Q: What is the target, and what does the starting design look like?

A: The target is a nucleotidyltransferase family protein from Clostridium, possibly a single domain of it, and the design is a 70-residue helical minibinder. All structures and outcomes here are computed, not measured.

Target sequence: MLKREDIMEILEELNFPKEHYWVLAGASLVMHGVKNETRDIDLGCSKFLFESLIKNGYKPIVLKNSSRVIRVNEGLEIFEEWNVDNVELINNLPVGSLESIRKHKIKLGREKDLRDIELIDSFLQQK

Starting binder: QYDEEAEEYEKNMHPIFLAEYAKKSPEERKLYVKYQKEYARANIEEYRSLGDTERLKRFQEFLKLVKQFQ

Folding the sequences together gives this model.
Amino acid sequence: MLKREDIMEILEELNFPKEHYWVLAGASLVMHGVKNETRDIDLGCSKFLFESLIKNGYKPIVLKNSSRVIRVNEGLEIFEEWNVDNVELINNLPVGSLESIRKHKIKLGREKDLRDIELIDSFLQQK
Amino acid sequence: QYDEEAEEYEKNMHPIFLAEYAKKSPEERKLYVKYQKEYARANIEEYRSLGDTERLKRFQEFLKLVKQFQ
């Protein structure tokens, strides 16, 4: 399981251009302080960064909905153009805003996502 | 990201909603209905924007169901 410090160390070592990606899903909730840990890191990125990674030898995987992902390593995936409305800097890393993460999870409708939405709402109410 | 669980829920959302609602306490039901309305409305807006009339109709019918549980 990955804590905030683990996510920070992994992403700083990877050193992708910070203006071209953003942290999403469970890792974003850890960075915001909504959760203490997550299993994996999911990133969204620009088409420019995605194509640059292909040029550097990464192999894209085409998903059933025709979107593309690169598995950078066993615990880190980066998704071409998984866009969010707003990106915030947290510990100098680009992270999707809580509102953006909530919006995406609401659209998915999965039972596990509803629990995450409840956690997000509780977190925001305390602030 | 493509999500098979989300796609499966979309295909079976009426019976799954009813079964999950039945399992929940009164307080949990209120929150669940709120979130299922949000789910339906978000997808109605998306599929209206994309011109996907089949999915639009399915989510409109689902919202109609969920509203019965206010």
């Amino acid at each position: 399981m990955l804590k905030r410090e683990d996510i920070m160390e992994i992403l700083e070592e990877l050193n992708f251009p910070k203006e071209h990606y953003w942290v999403l899903a469970g890792a974003s909730l850890v960075m915001h302080g909504v959760k203490n840990e997550t299993r994996d890191i999911d990133l969204g990125c620009s088409k420019f960064l995605f194509e640059s990674l292909i040029k550097n030898g990464y192999k894209p995987i085409v998903l059933k909905n025709s979107s593309r992902v690169i598995r950078v390593n066993e615990g880190l995936e980066i998704f071409e153009e998984w866009n969010v409305d707003n990106v915030e800097l947290i510990n100098n890393l680009p992270v999707g805003s809580l509102e953006s993460i909530r919006k995406h999870k609401i659209k998915l409708g999965r039972e596990k996502d509803l629990r995450d939405i409840e956690l997000i709402d509780s977190f925001l109410q305390q602030k | 990201q493509y999500d098979e669980e989300a796609e499966e829920y979309e295909k079976n959302m009426h019976p799954i909603f009813l079964a999950e609602y039945a399992k929940k306490s009164p307080e949990e039901r209120k929150l669940y209905v709120k979130y299922q309305k949000e789910y339906a409305r978000a997808n109605i807006e998306e599929y209206r924007s994309l011109g996907d009339t089949e999915r639009l109709k399915r989510f409109q019918e689902f919202l109609k169901l969920v509203k019965q549980f206010q």

Q: How does the binder sit on the target?

A: Its second helix lies along the target's helical stretch from R102 to D121. There binder Y35 rests against target L114, I117 and E118, while binder Y39 covers target K107, L108 and G109. The binder's opening loop and first helix reach target K64, N65, F79, W82 and R110. Each variant is compared with the parent, meaning the best design so far.

Q: What does Y9->W do in the binder's first helix?

A: Y9 only grazes target G109. The variant scores far below the parent. The tryptophan brushes target L108 and G109, so its larger ring may be awkward beside this loop, though such light contacts don't explain the size of the drop.

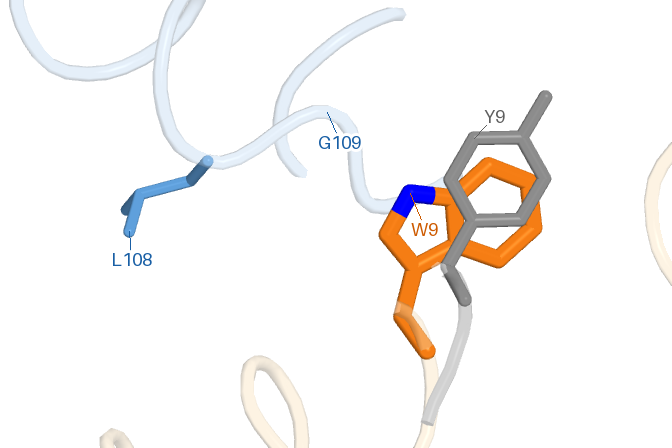
Binder Y9->W near target L108 and G109, with the old side chain gray, the new one orange and target residues blue. In every panel, a dashed line is a polar contact in that particular model; only those that persist from model to model count as bonds in the text.

Q: What about E5->N together with N43->L?

A: Binder E5 lies against target R110 and forms a salt bridge with target K112, while N43, in the second helix, hydrogen-bonds to the backbone of target K107. This pair lands far below the parent, and the prediction cannot place the binder reliably. Asparagine lacks the charge and leucine's side chain cannot hydrogen-bond, so either loss could matter.

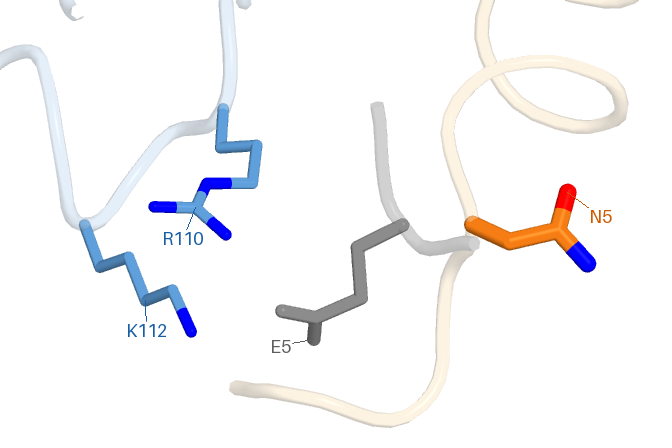
Binder E5->N with target R110 and K112, the variant laid onto the earlier design's pose.

Q: And if Y9->W is combined with L31->R?

A: Binder Y9 skims target G109, and L31, in the second helix, leans on target E118. The result is a score below the parent's. W9 lightly touches target L108, G109 and E111, and R31 keeps the E118 contact while adding a salt bridge. The drop is smaller than with Y9->W alone, suggesting that a positive charge near E118 offsets some of the cost.

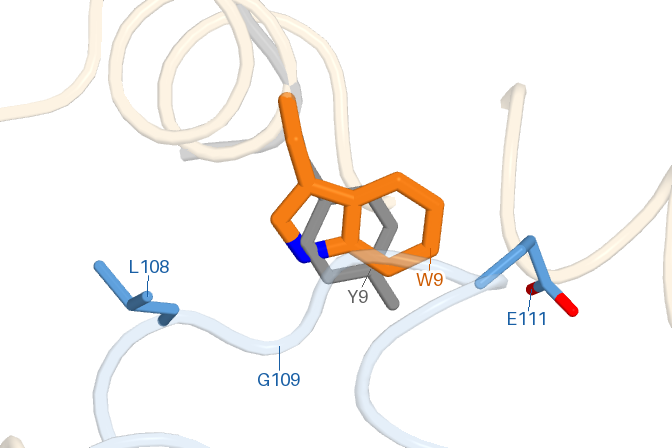
Binder Y9->W beside target L108, G109 and E111.

Q: How do Y2->T and D3->W fare in the opening loop?

A: Binder Y2 rests on target K64 and N65, and D3 forms a salt bridge with target R110. Together the substitutions score below the parent. The loop rearranges: T2 meets target L108 and R110, while W3 reaches target L63, F79 and W82. Binder E7 also gains target K64, and binder Q36 gains target L114. The new hydrophobic contacts apparently fail to repay the loss of the original arrangement.

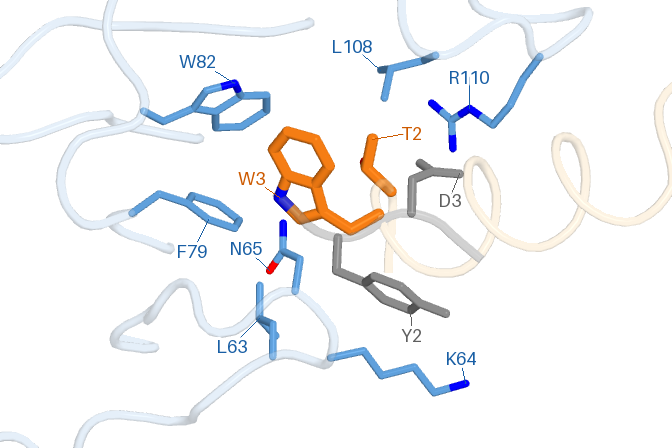
Binder Y2->T and D3->W among target L63, K64, N65, F79, W82, L108 and R110.

Q: What happens with E5->W and E38->F?

A: Binder E5 sits by target R110 and K112. E38, in the second helix, pairs with target R102 and touches target I106. The variant scores far below the parent, with no dependable binding pose. Bulky aromatics probably suit these positively charged surroundings poorly, but the two effects cannot be separated.

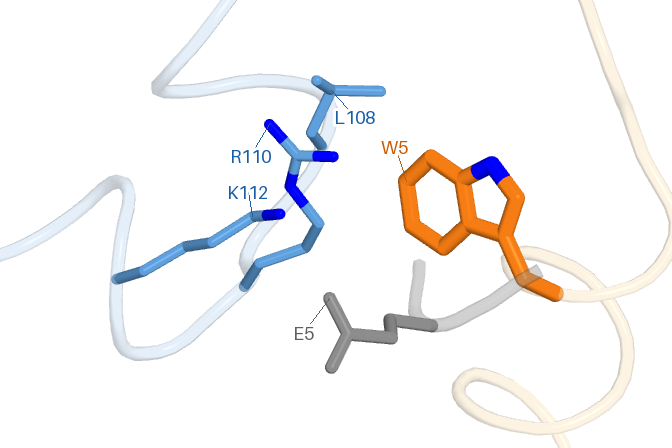
Binder E5->W with target L108, R110 and K112, the variant laid onto the earlier design's pose.

Q: What does Y2->I do by itself?

A: Binder Y2 spans target K64 and N65. With isoleucine there, the design scores below the parent. I2 retains only N65, so a short, branched side chain seems unable to replace a flat ring lying along the lysine.

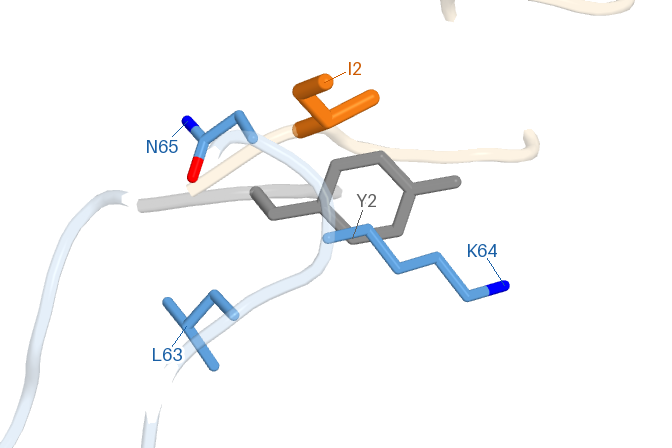
Binder Y2->I near target L63, K64 and N65.

Q: How about D3->I with E5->D?

A: Both binder acids lie against target R110, with D3 bridging to it and E5 to target K112. This variant comes in below the parent. I3 turns to target F79 and W82, D5 takes over the R110 salt bridge, and binder Y2 picks up target A25, W82 and a hydrogen bond to K105. A hydrophobic residue at position 3 may again be pulling the loop into a less favorable arrangement.

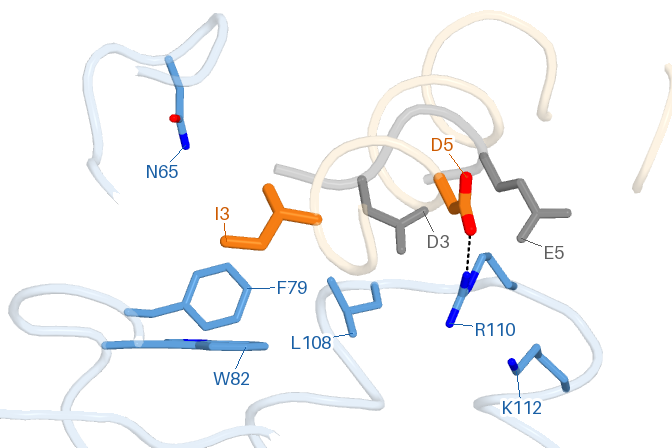
Binder D3->I and E5->D with target N65, F79, W82, L108, R110 and K112.

Q: What comes of Y32->L and E46->D in the second helix?

A: Binder Y32 rests on target L114, and E46 lies along target K107 in a salt bridge. The pair scores above the parent and is carried forward. D46 keeps both interactions with K107, while L32 only brushes target E111 and L114. Binder Y35 gains target I106, and binder Q36 gains a hydrogen bond to the backbone of target G109. Smaller side chains may let the helix settle better, though neither substitution can be credited alone.

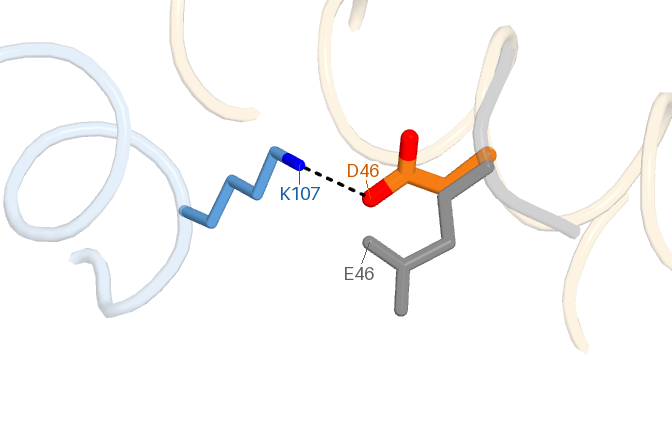
Binder E46->D beside target K107.

Q: What does E5->D do on its own?

A: In this parent, binder E5 forms salt bridges with target R110 and K112. The variant scores about level with the parent, which stays in place. D5 holds R110 but loses K112, suggesting that the K112 pairing is dispensable. It also points toward D3->I as the cost in the earlier pair, although the parent differed.

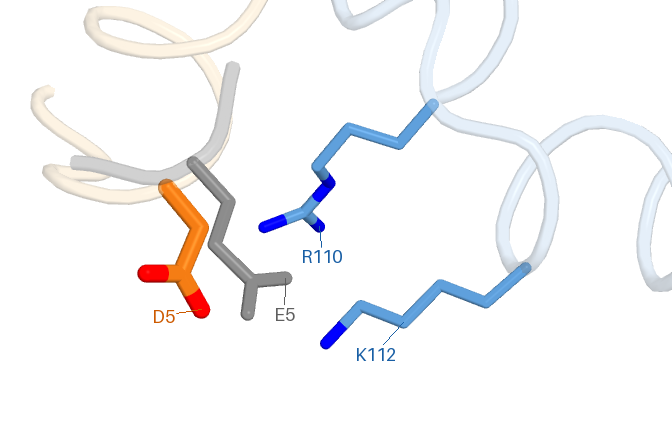
Binder E5->D near target R110 and K112.

Q: And Y2->N?

A: Binder Y2 still lies on target K64 and N65. Asparagine puts the score below the parent's. N2 finds no stable contact, and binder Y35 loses target I106. Since threonine, isoleucine and asparagine all give up K64, the tyrosine's size and shape probably matter more than polarity alone.

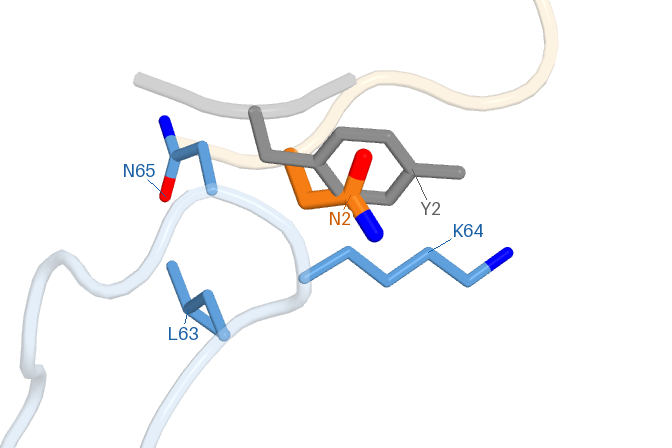
Binder Y2->N near target L63, K64 and N65.

Q: What is the effect of Q36->R?

A: Binder Q36 hydrogen-bonds to the backbone of target G109 and touches target L114. Arginine scores above the parent, and this variant takes its place. R36 keeps the hydrogen bond but leaves L114. Elsewhere, binder E5 loses target K112, binder Y9 loses target G109, and binder E20 is no longer close to the like-charged target E111. Arginine is a good donor to backbone carbonyls, and reduced repulsion may help, but the contacts don't settle the cause.

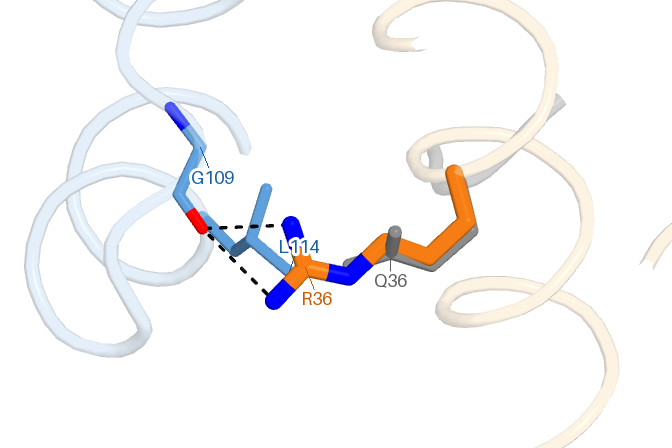
Binder Q36->R with target G109 and L114.

Q: What about E61->D in the third helix?

A: Binder E61 has no lasting contact with the target. The score is essentially unchanged, so the parent is kept. D61 makes no steady contact either, as might be expected of a conservative change away from the interface.

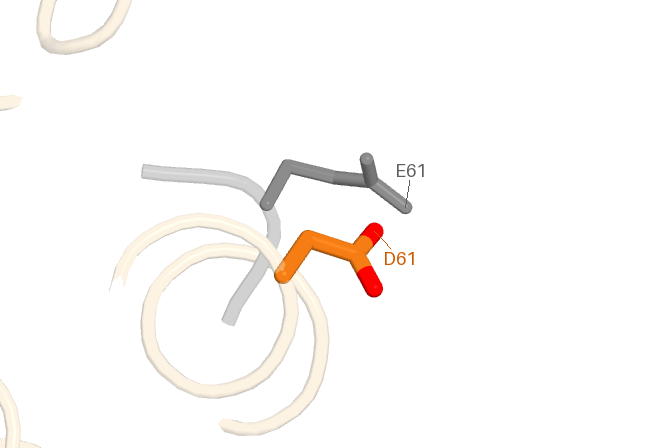
Binder E61->D, with no target residue close enough to be drawn.

Q: How does Y35->N turn out?

A: Binder Y35 lies against target L114 and I117 and hydrogen-bonds to target D121. The variant falls far below the parent, and its position on the target becomes uncertain. Asparagine is probably too short and polar to cover the hydrophobic patch and reach D121, which suggests that this tyrosine anchors the helix.

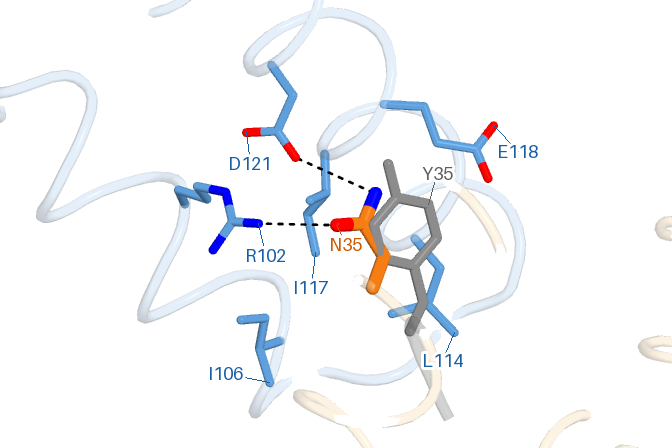
Binder Y35->N with target R102, I106, L114, I117, E118 and D121.

Q: What does E28->K do, early in the second helix?

A: Binder E28 makes no steady contact with the target. The charge reversal scores above the parent and is adopted. K28 forms a salt bridge with target E118, and binder L31 regains its contact with that residue. Complementary charge is the likely reason, consistent with the hint from L31->R.

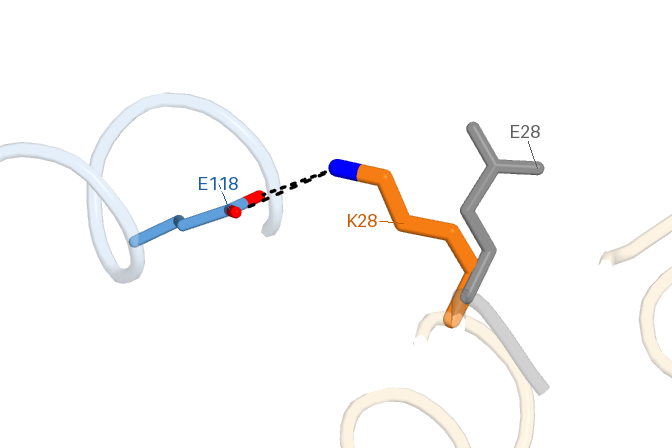
Binder E28->K beside target E118.

Q: And K34->E with R36->M?

A: Binder K34 sits near the like-charged target R102, and R36 hydrogen-bonds to the backbone of target G109. The combination scores far below the parent. E34 finds no stable partner, and M36 touches target L114 but loses the hydrogen bond. Binder E5 regains salt bridges to target R110 and K112, and binder Y9 regains target G109. The missing hydrogen bond is a plausible cause, since glutamine and arginine can both supply it, but K34->E may contribute.

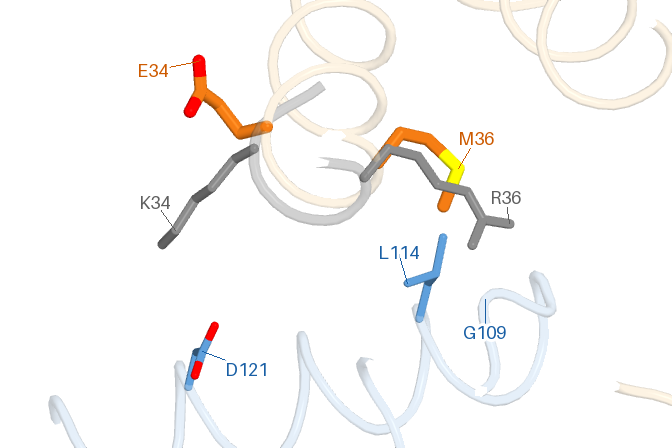
Binder K34->E and R36->M with target G109, L114 and D121.

Q: What happens with D3->N?

A: Binder D3 lies against target R110 and forms a salt bridge with it. The variant scores about the same as the parent, which is retained. N3 stays against R110 without the salt bridge. A small polar residue therefore seems sufficient, whereas tryptophan and isoleucine both moved toward the target's aromatic residues.

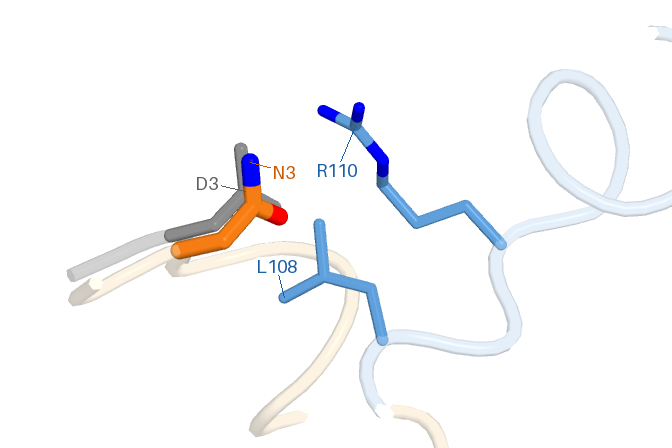
Binder D3->N near target L108 and R110.

Q: Which design is best overall?

A: It is the one carrying E28->K, Y32->L, Q36->R and E46->D. It scores far above the starting design, and its interface is predicted with confidence.

Final binder: QYDEEAEEYEKNMHPIFLAEYAKKSPEKRKLLVKYRKEYARANIEDYRSLGDTERLKRFQEFLKLVKQFQ

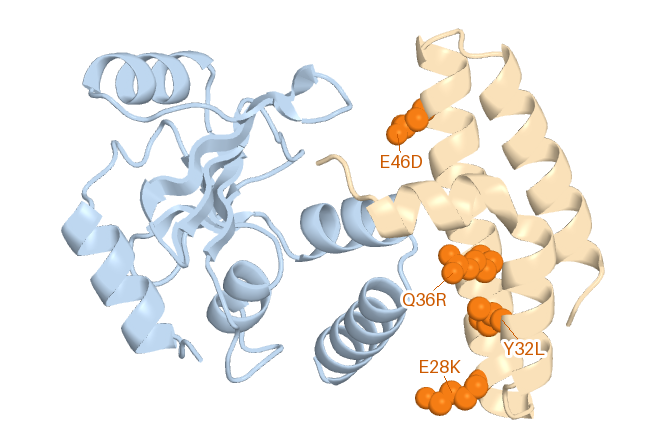
The whole final complex, with the target pale blue, the binder pale orange and the side chains that differ from the start as orange spheres.

Q: What does this target want from a binder?

A: The predictions favor a helix anchored by tyrosine at binder position 35, covering target L114 and I117 and hydrogen-bonding to D121. They also favor arginine at 36 for the target's G109 backbone, lysine at 28 for target E118, and tyrosine at 2 for target K64 and N65. Leucine at 32 and aspartate at 46 are favored as a pair, with the acid facing target K107.

Binder E38 by target R102, Y39 over target K107 to G109, and N43 at the K107 backbone complete the helix's modelled grip, though none is tested alone. Near target R110, binder position 3 accepts aspartate or asparagine, and position 5 accepts either acid.

The predictions argue against smaller residues at binder position 2, asparagine at 35 and tryptophan at 9. With less certainty, because those substitutions come in pairs, they also disfavor hydrophobic replacements at 3, 5, 36, 38 and 43.